# Side-chain changes in a minibinder for a Hyphomicrobiales nitrate reductase

The target is a nitrate reductase from Hyphomicrobiales, and the sequence used here may represent a single domain. The binding site spans several of its β-strands, the adjoining loops and the end of a helix. All structures and binding effects described below are predictions, not measurements, and may be mistaken.

Target sequence: MLRGLFAKRAGIPDPDRVAAERVKALAASLLALPDGAEITVSEIVCLDPACPGTETVILVMPKGGKTRAAKVAAPAAEVGEPELRSALVEAGFGVGA

Starting design, a 92-residue minibinder: SLRAVRRLAKAILKDSGDDADKLRRGARRLVRAMLKDDPAAVTPATRDTLRLAMRSKSPKRIKLHIKKIFALYVIQLNPHKSYYEFDYNSNQ

Predicted complex (target, then binder):
């Protein structure tokens, strides 16, 4: 039915956007980024039949450096701090406490 | 090819300066090139990011969107890597 469409018109937050913003906030708290750095979070679908599924991508765009990305093999709604921390460390990011 | 798409992304970022109209046209051109190269790798996140770029008047923010558009394309084409690095040949 179209209930999700009506909720969006009524100003109720989009669940996909809420999940991505939560992961973004988690990543910001784990990373010691310099001023001006941007973090974005997006979901992608792995199209390879060997690994079909939704994954979460964290892009880190420092003001004066190369863009780097880490990936978690889960939808954004399922990404918790342990999974995110592990992916950031595996990607070579400096992770704080 | 990915090489051609990469060259286009770098050219847009290098050659458009802070001209928001050029950057927005470049973003559309980039996504069009991706659709010709590998349409399956152009995800809803890419289309949403293009929409945000087209609505933005900030050259700084449009450049961030262009970088994101290209990064998502590379990631979708190389799904088994655990990390990615992108050199745009300039520090926007």

The binder initially lays its fourth helix across the target's strands, continues through a loop, and pairs a short strand of its own (residues 84–86) with the target's backbone at T67 and A69. Each step mutates the working design, the best obtained up to that point, and is compared with it. Mutations always refer to the binder.

## The edges of the interface

Step 1 introduces K36R, D37V and Y88F, which together are predicted to strengthen binding and are carried forward. Positions 36 and 37, in the second helix, make no lasting contact with the target before or after. Y88, just beyond the binder's strand, only grazes target T67, whereas F88 rests against it. A ring without the hydroxyl may sit more easily beside the threonine methyl group, although the gain cannot be assigned to one mutation.

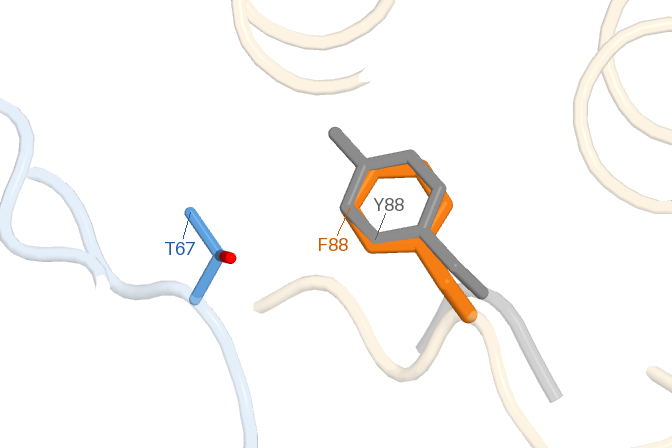
Y88F beside target T67, with the old side chain in gray, the new one in orange and target residues in blue. Each close-up shows one of several predicted models, with close polar atoms joined by dashes; the text counts only contacts that most of the models share.

With T43S and T46V in step 2, computed binding goes up, and both join the working design. Neither position, one in a loop and one in the third helix, steadily touches the target in either form. Elsewhere, binder L72 gains contact with target V57, while binder S82 loses a backbone hydrogen bond to target K71 and binder E85 leaves target R68. The benefit may be indirect, since the contacts offer no clear explanation.

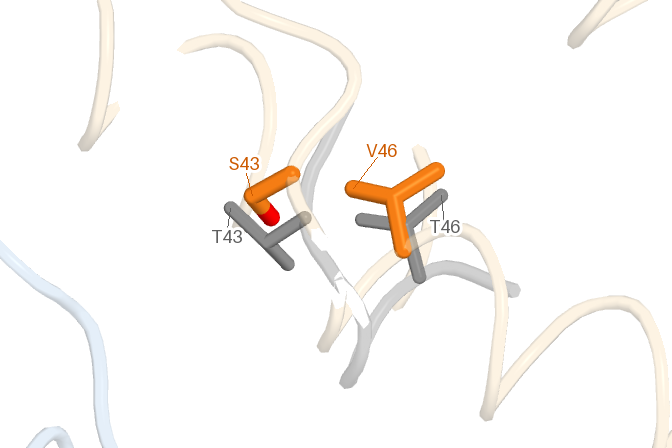
T43S and T46V, with no target residue near enough to be drawn.

## The helical face and the adjoining strand

Step 3 pairs A45E with K67Y and ranks lower, so the pair is dropped. In the third helix, A45 only brushes target E43, while E45 lies against target S42. In the fourth, tyrosine meets target M61 as lysine did. Binder S82 regains its bond to target K71, but binder L72 loses target V57. A new carboxylate near target E43 could be unwelcome, as could the loss of that hydrophobic contact.

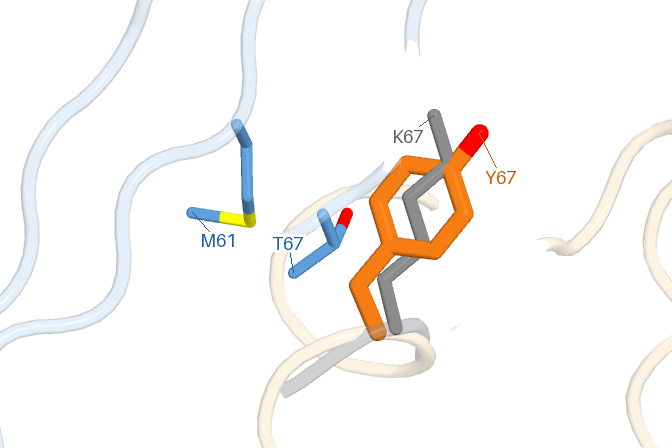
K67Y with target M61 and T67.

K60R, K68P and E85R, combined in step 4, are expected to reduce affinity sharply and are discarded. Position 60 stays clear of the target. Binder K68 had lain across target T40 and L59 and hydrogen-bonded to S42; proline instead touches target I44, and the binder shifts its pose. Binder E85 had formed a salt bridge with target K66, whereas R85 pairs with target D16 and E43. Binder L64 also loses target M61, and Y84 its bond to target K71. A proline distorting the helix and a charge reversal in the strand are both plausible causes.

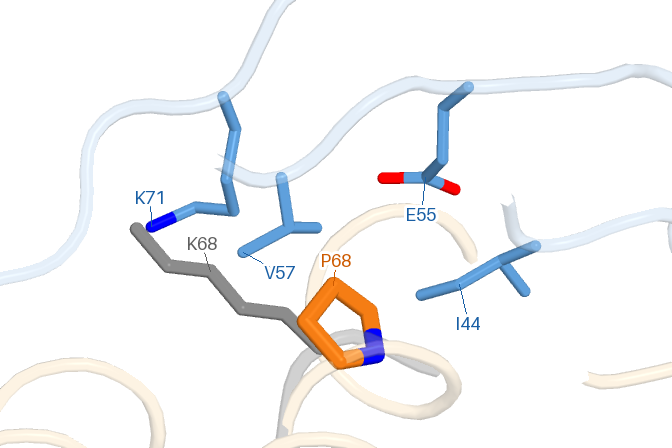
K68P with target I44, E55, V57 and K71, the earlier binder superimposed on the new pose.

In step 5, S82G, Y84Q and D87V are computed to be unfavorable and are not kept. Glycine exchanges serine's contact with target E90 for a backbone hydrogen bond to target K71, and V87 touches target K66 as aspartate did, but without a complementary charge. Q84 preserves the backbone pairing with target A69, yet loses tyrosine's side-chain contact there and its hydrogen bond to K71. This suggests that side chains add something to the strand pairing.

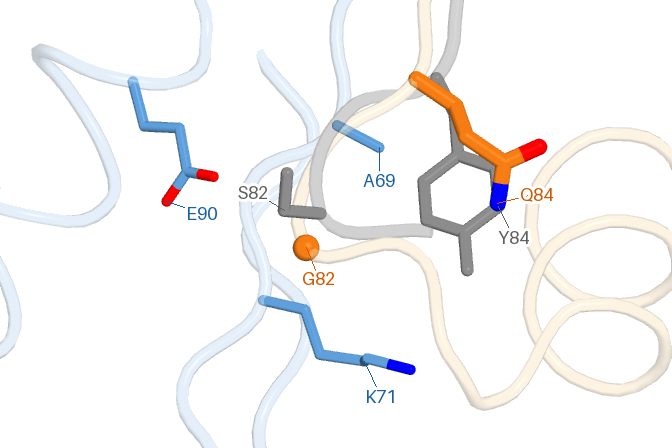
Y84Q and S82G with target A69, K71 and E90.

Step 6, K60E with Y83N, is expected to enhance affinity, and the result becomes the working design. K60, in the fourth helix, had no steady partner, while E60 comes just within reach of target K63. In the loop before the strand, Y83 touched target R68 and A91, and N83 retains only A91. The large ring therefore appears dispensable, and an acid near a target lysine may help, but the two effects are not separated.

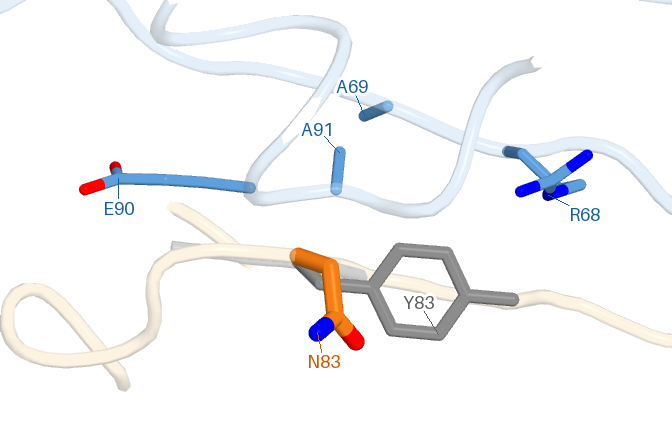
Y83N with target R68, A69, E90 and A91.

Step 7 applies I75R and Y84K, and computed binding goes down steeply; neither is retained. The variant has no reliably modelled pose, so its contacts cannot be described. Previously, I75 in the fourth helix covered target V57, and Y84 engaged target A69 and K71. Arginine would bring charge onto a hydrophobic patch, and lysine would replace a hydrogen-bond partner of K71 with a like charge.

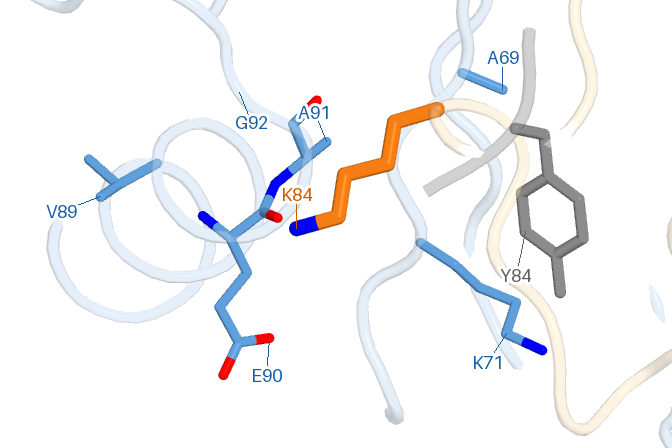
Y84K near target A69, K71, E90 and A91, the variant superimposed on the earlier design's pose.

## The loop between helix and strand

The Q76N and N83D mutations of step 8 are predicted to weaken binding and are set aside. Q76, at the end of the fourth helix, hydrogen-bonds to the backbone of target V45. Asparagine, one methylene shorter, loses this bond and only skims target I44. D83 still touches target A91, but places a negative charge in the vicinity of target E90. Either lost reach or repulsion could account for the decline.

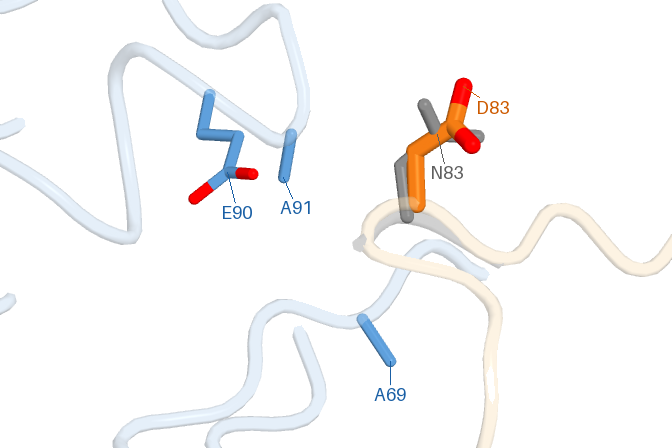
N83D with target A69, E90 and A91.

Step 9, D48Q with H80T, leaves predicted binding about the same, and the working design stands. Binder D48, in the third helix, touches target M1, a contact glutamine does not sustain. Loop residue H80 lies against target D48 and hydrogen-bonds to it, whereas threonine makes only glancing contact with target D48, A50 and K71. Binder P79 now reaches target D48, which may compensate, or the histidine bond may simply contribute little.

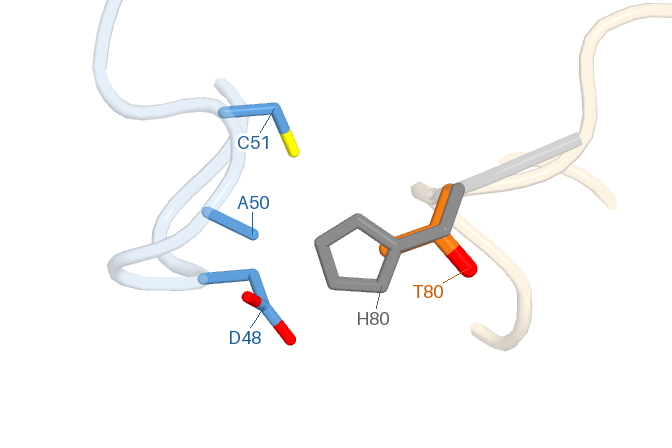
H80T with target D48, A50 and C51.

P79S and F86L rank lower in step 10 and are not adopted. Both retain their backbone hydrogen bonds, S79 to target K71 and L86 to target T67. However, the proline ring's contact with target C46 and the phenyl ring's contact with T67 disappear, and binder H80 sits less closely against target D48. Lost nonpolar contact is a likely cost, and serine may also loosen the loop.

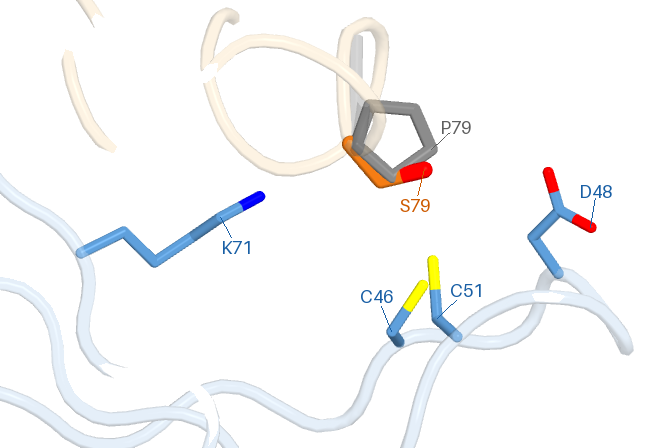
P79S with target C46, D48, C51 and K71.

## The strand pairing and the helix beside it

Step 11 combines Y84I, F86Q and D87K, a set computed to be strongly unfavorable and left behind. The backbone bonds to target A69 and T67 survive, but both aromatic contacts are lost, along with the tyrosine's bond to target K71. K87 touches target K66, now setting one positive charge against another, and binder L72 loses target S42. Backbone pairing alone appears insufficient to hold this edge well.

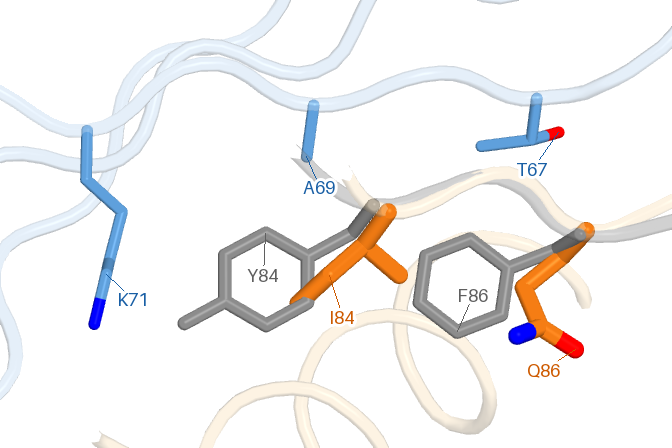
Y84I and F86Q with target T67, A69 and K71.

A71Q and E85R, in step 12, are predicted to weaken binding greatly, so the working design is unchanged. Binder A71, in the fourth helix, sits against target L59; glutamine keeps that contact and adds a hydrogen bond to target T67. Yet binder L64 loses target M61 and F88 loses T67, perhaps because the longer side chain crowds the interface. R85 gives up the salt bridge to target K66 and lies against the like-charged target R68.

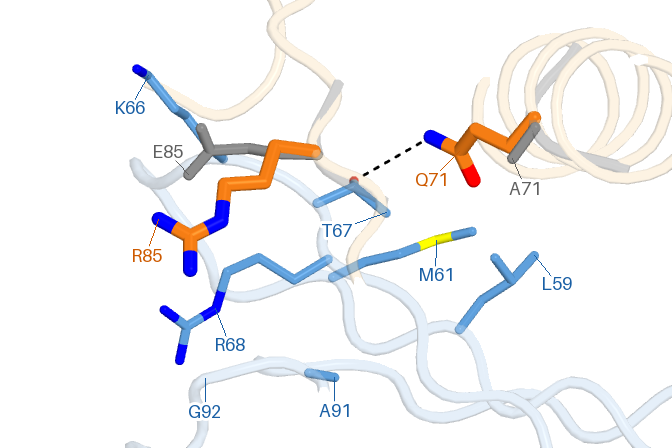
E85R and A71Q with target L59, M61, K66, T67 and R68.

Step 13 brings I75Y and N83R, ranks far lower and is rejected. Y75 extends beyond isoleucine's partner, target V57, to A69 and K71, and R83 adds a hydrogen bond to the backbone of target A91 while still touching it. Binder Y84 gains contact with target T67 and R68 but loses its bond to K71, and binder F86 and H80 lose side-chain packing with target T67 and D48, respectively. The added bulk seems to disturb neighbors that were already well placed.

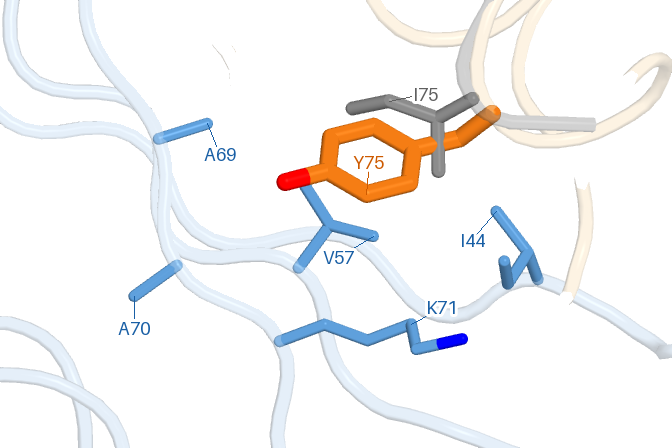
I75Y with target I44, V57, A69, A70 and K71.

## The ends of the helix and strand

In step 14, Q76F and D87Y are expected to reduce affinity and are not carried forward. Phenylalanine reaches target L47 but cannot reproduce glutamine's hydrogen bond to the target V45 backbone. Y87 stays against target K66 without aspartate's charge. The new hydrophobic contact apparently does not repay these polar losses.

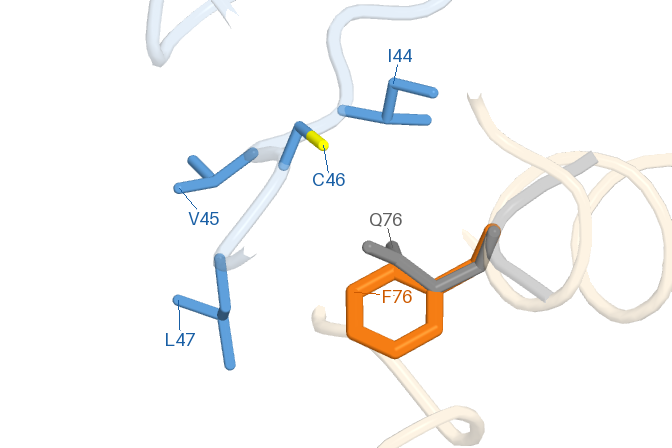
Q76F with target I44, V45, C46 and L47.

K67D and D87E make little difference to computed binding in step 15, and the working design is retained. Binder K67 by now only brushes target M61 and T67, while D67 settles against M61. E87 remains acidic but loses steady contact with target K66. The binder's tail rearranges: F88 trades side-chain contact with target T67 for a backbone hydrogen bond, and N89 touches target M61 and bonds to the backbone of target P62. Binder L64 loses M61, and the gains and losses may roughly cancel.

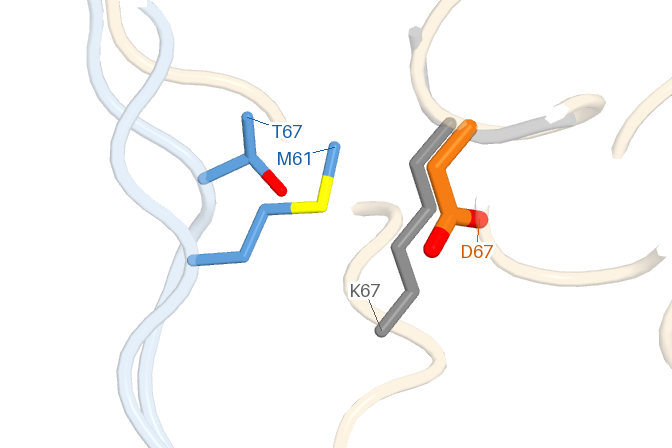
K67D with target M61 and T67.

After D48E, L64F and P79F in step 16, computed binding goes down, and all three are dropped. Binder E48 loses aspartate's contact with target M1. In the fourth helix, F64 keeps leucine's partners, target E38 and M61, and adds T40. F79 retains the backbone bond to target K71 but moves from target C46 to L47 and D48. Binder H80 loses target D48 altogether, and F88 loses target T67, so the larger rings may displace as much as they add.

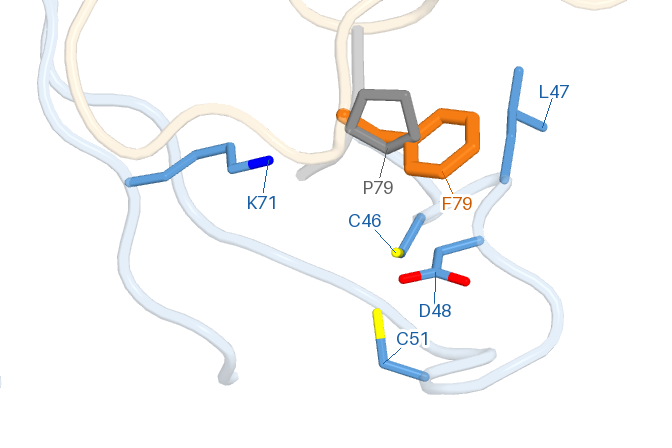
P79F with target C46, L47, D48, C51 and K71.

Step 17 makes L64I, E85D and D87T, which are computed to be unfavorable and are not kept. Isoleucine touches target E38 and M61 just as leucine does. The shorter D85 loses the salt bridge and only grazes target K66, T67 and R68, while T87 also draws back from K66. Reduced engagement of this lysine is a reasonable explanation, and it suggests that reach matters at position 85 as well as charge.

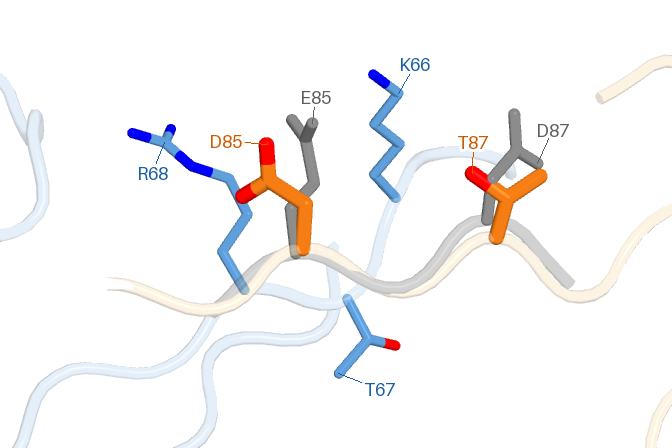
E85D and D87T with target K66, T67 and R68.

## The resulting interface

The best design overall is that of step 6, carrying K36R, D37V, T43S, T46V, K60E, Y83N and Y88F. It ranks far higher than the starting design, and its interface is modelled with confidence.

Final design: SLRAVRRLAKAILKDSGDDADKLRRGARRLVRAMLRVDPAAVSPAVRDTLRLAMRSKSPERIKLHIKKIFALYVIQLNPHKSNYEFDFNSNQ

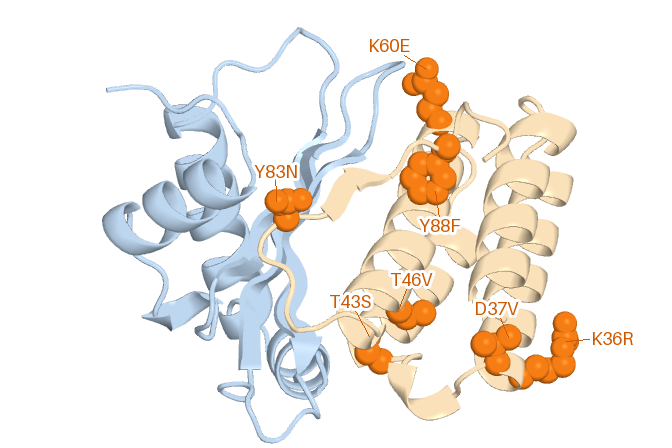
The whole final complex, with the target in pale blue, the binder in pale orange and side chains that differ from the start as orange spheres.

Because every step changes several residues, preferences at single positions remain inferences. The predictions favor a helix that presents modest nonpolar side chains (L64, A71, L72 and I75) to target M61, L59 and V57, with binder K68 bonding to target S42 and Q76 long enough to reach the target V45 backbone. In the loop, they favor P79 against target C46 and a small, neutral residue at 83 beside target A91. Along the strand, they favor aromatic Y84 and F86 over target A69 and T67, with the tyrosine bonded to target K71, followed by F88 against T67. Target K66 is best matched by glutamate at 85 and an acidic residue at 87, while binder positions 48, 67 and 80 appear to tolerate some change.

The predictions argue against proline within the interface helix, extra bulk at 71 or 75, replacing P79 or the strand's aromatic rings, and positive charges facing target K66, R68 or K71. They favor preserving this arrangement while adjusting its margins over adding contacts that displace existing ones.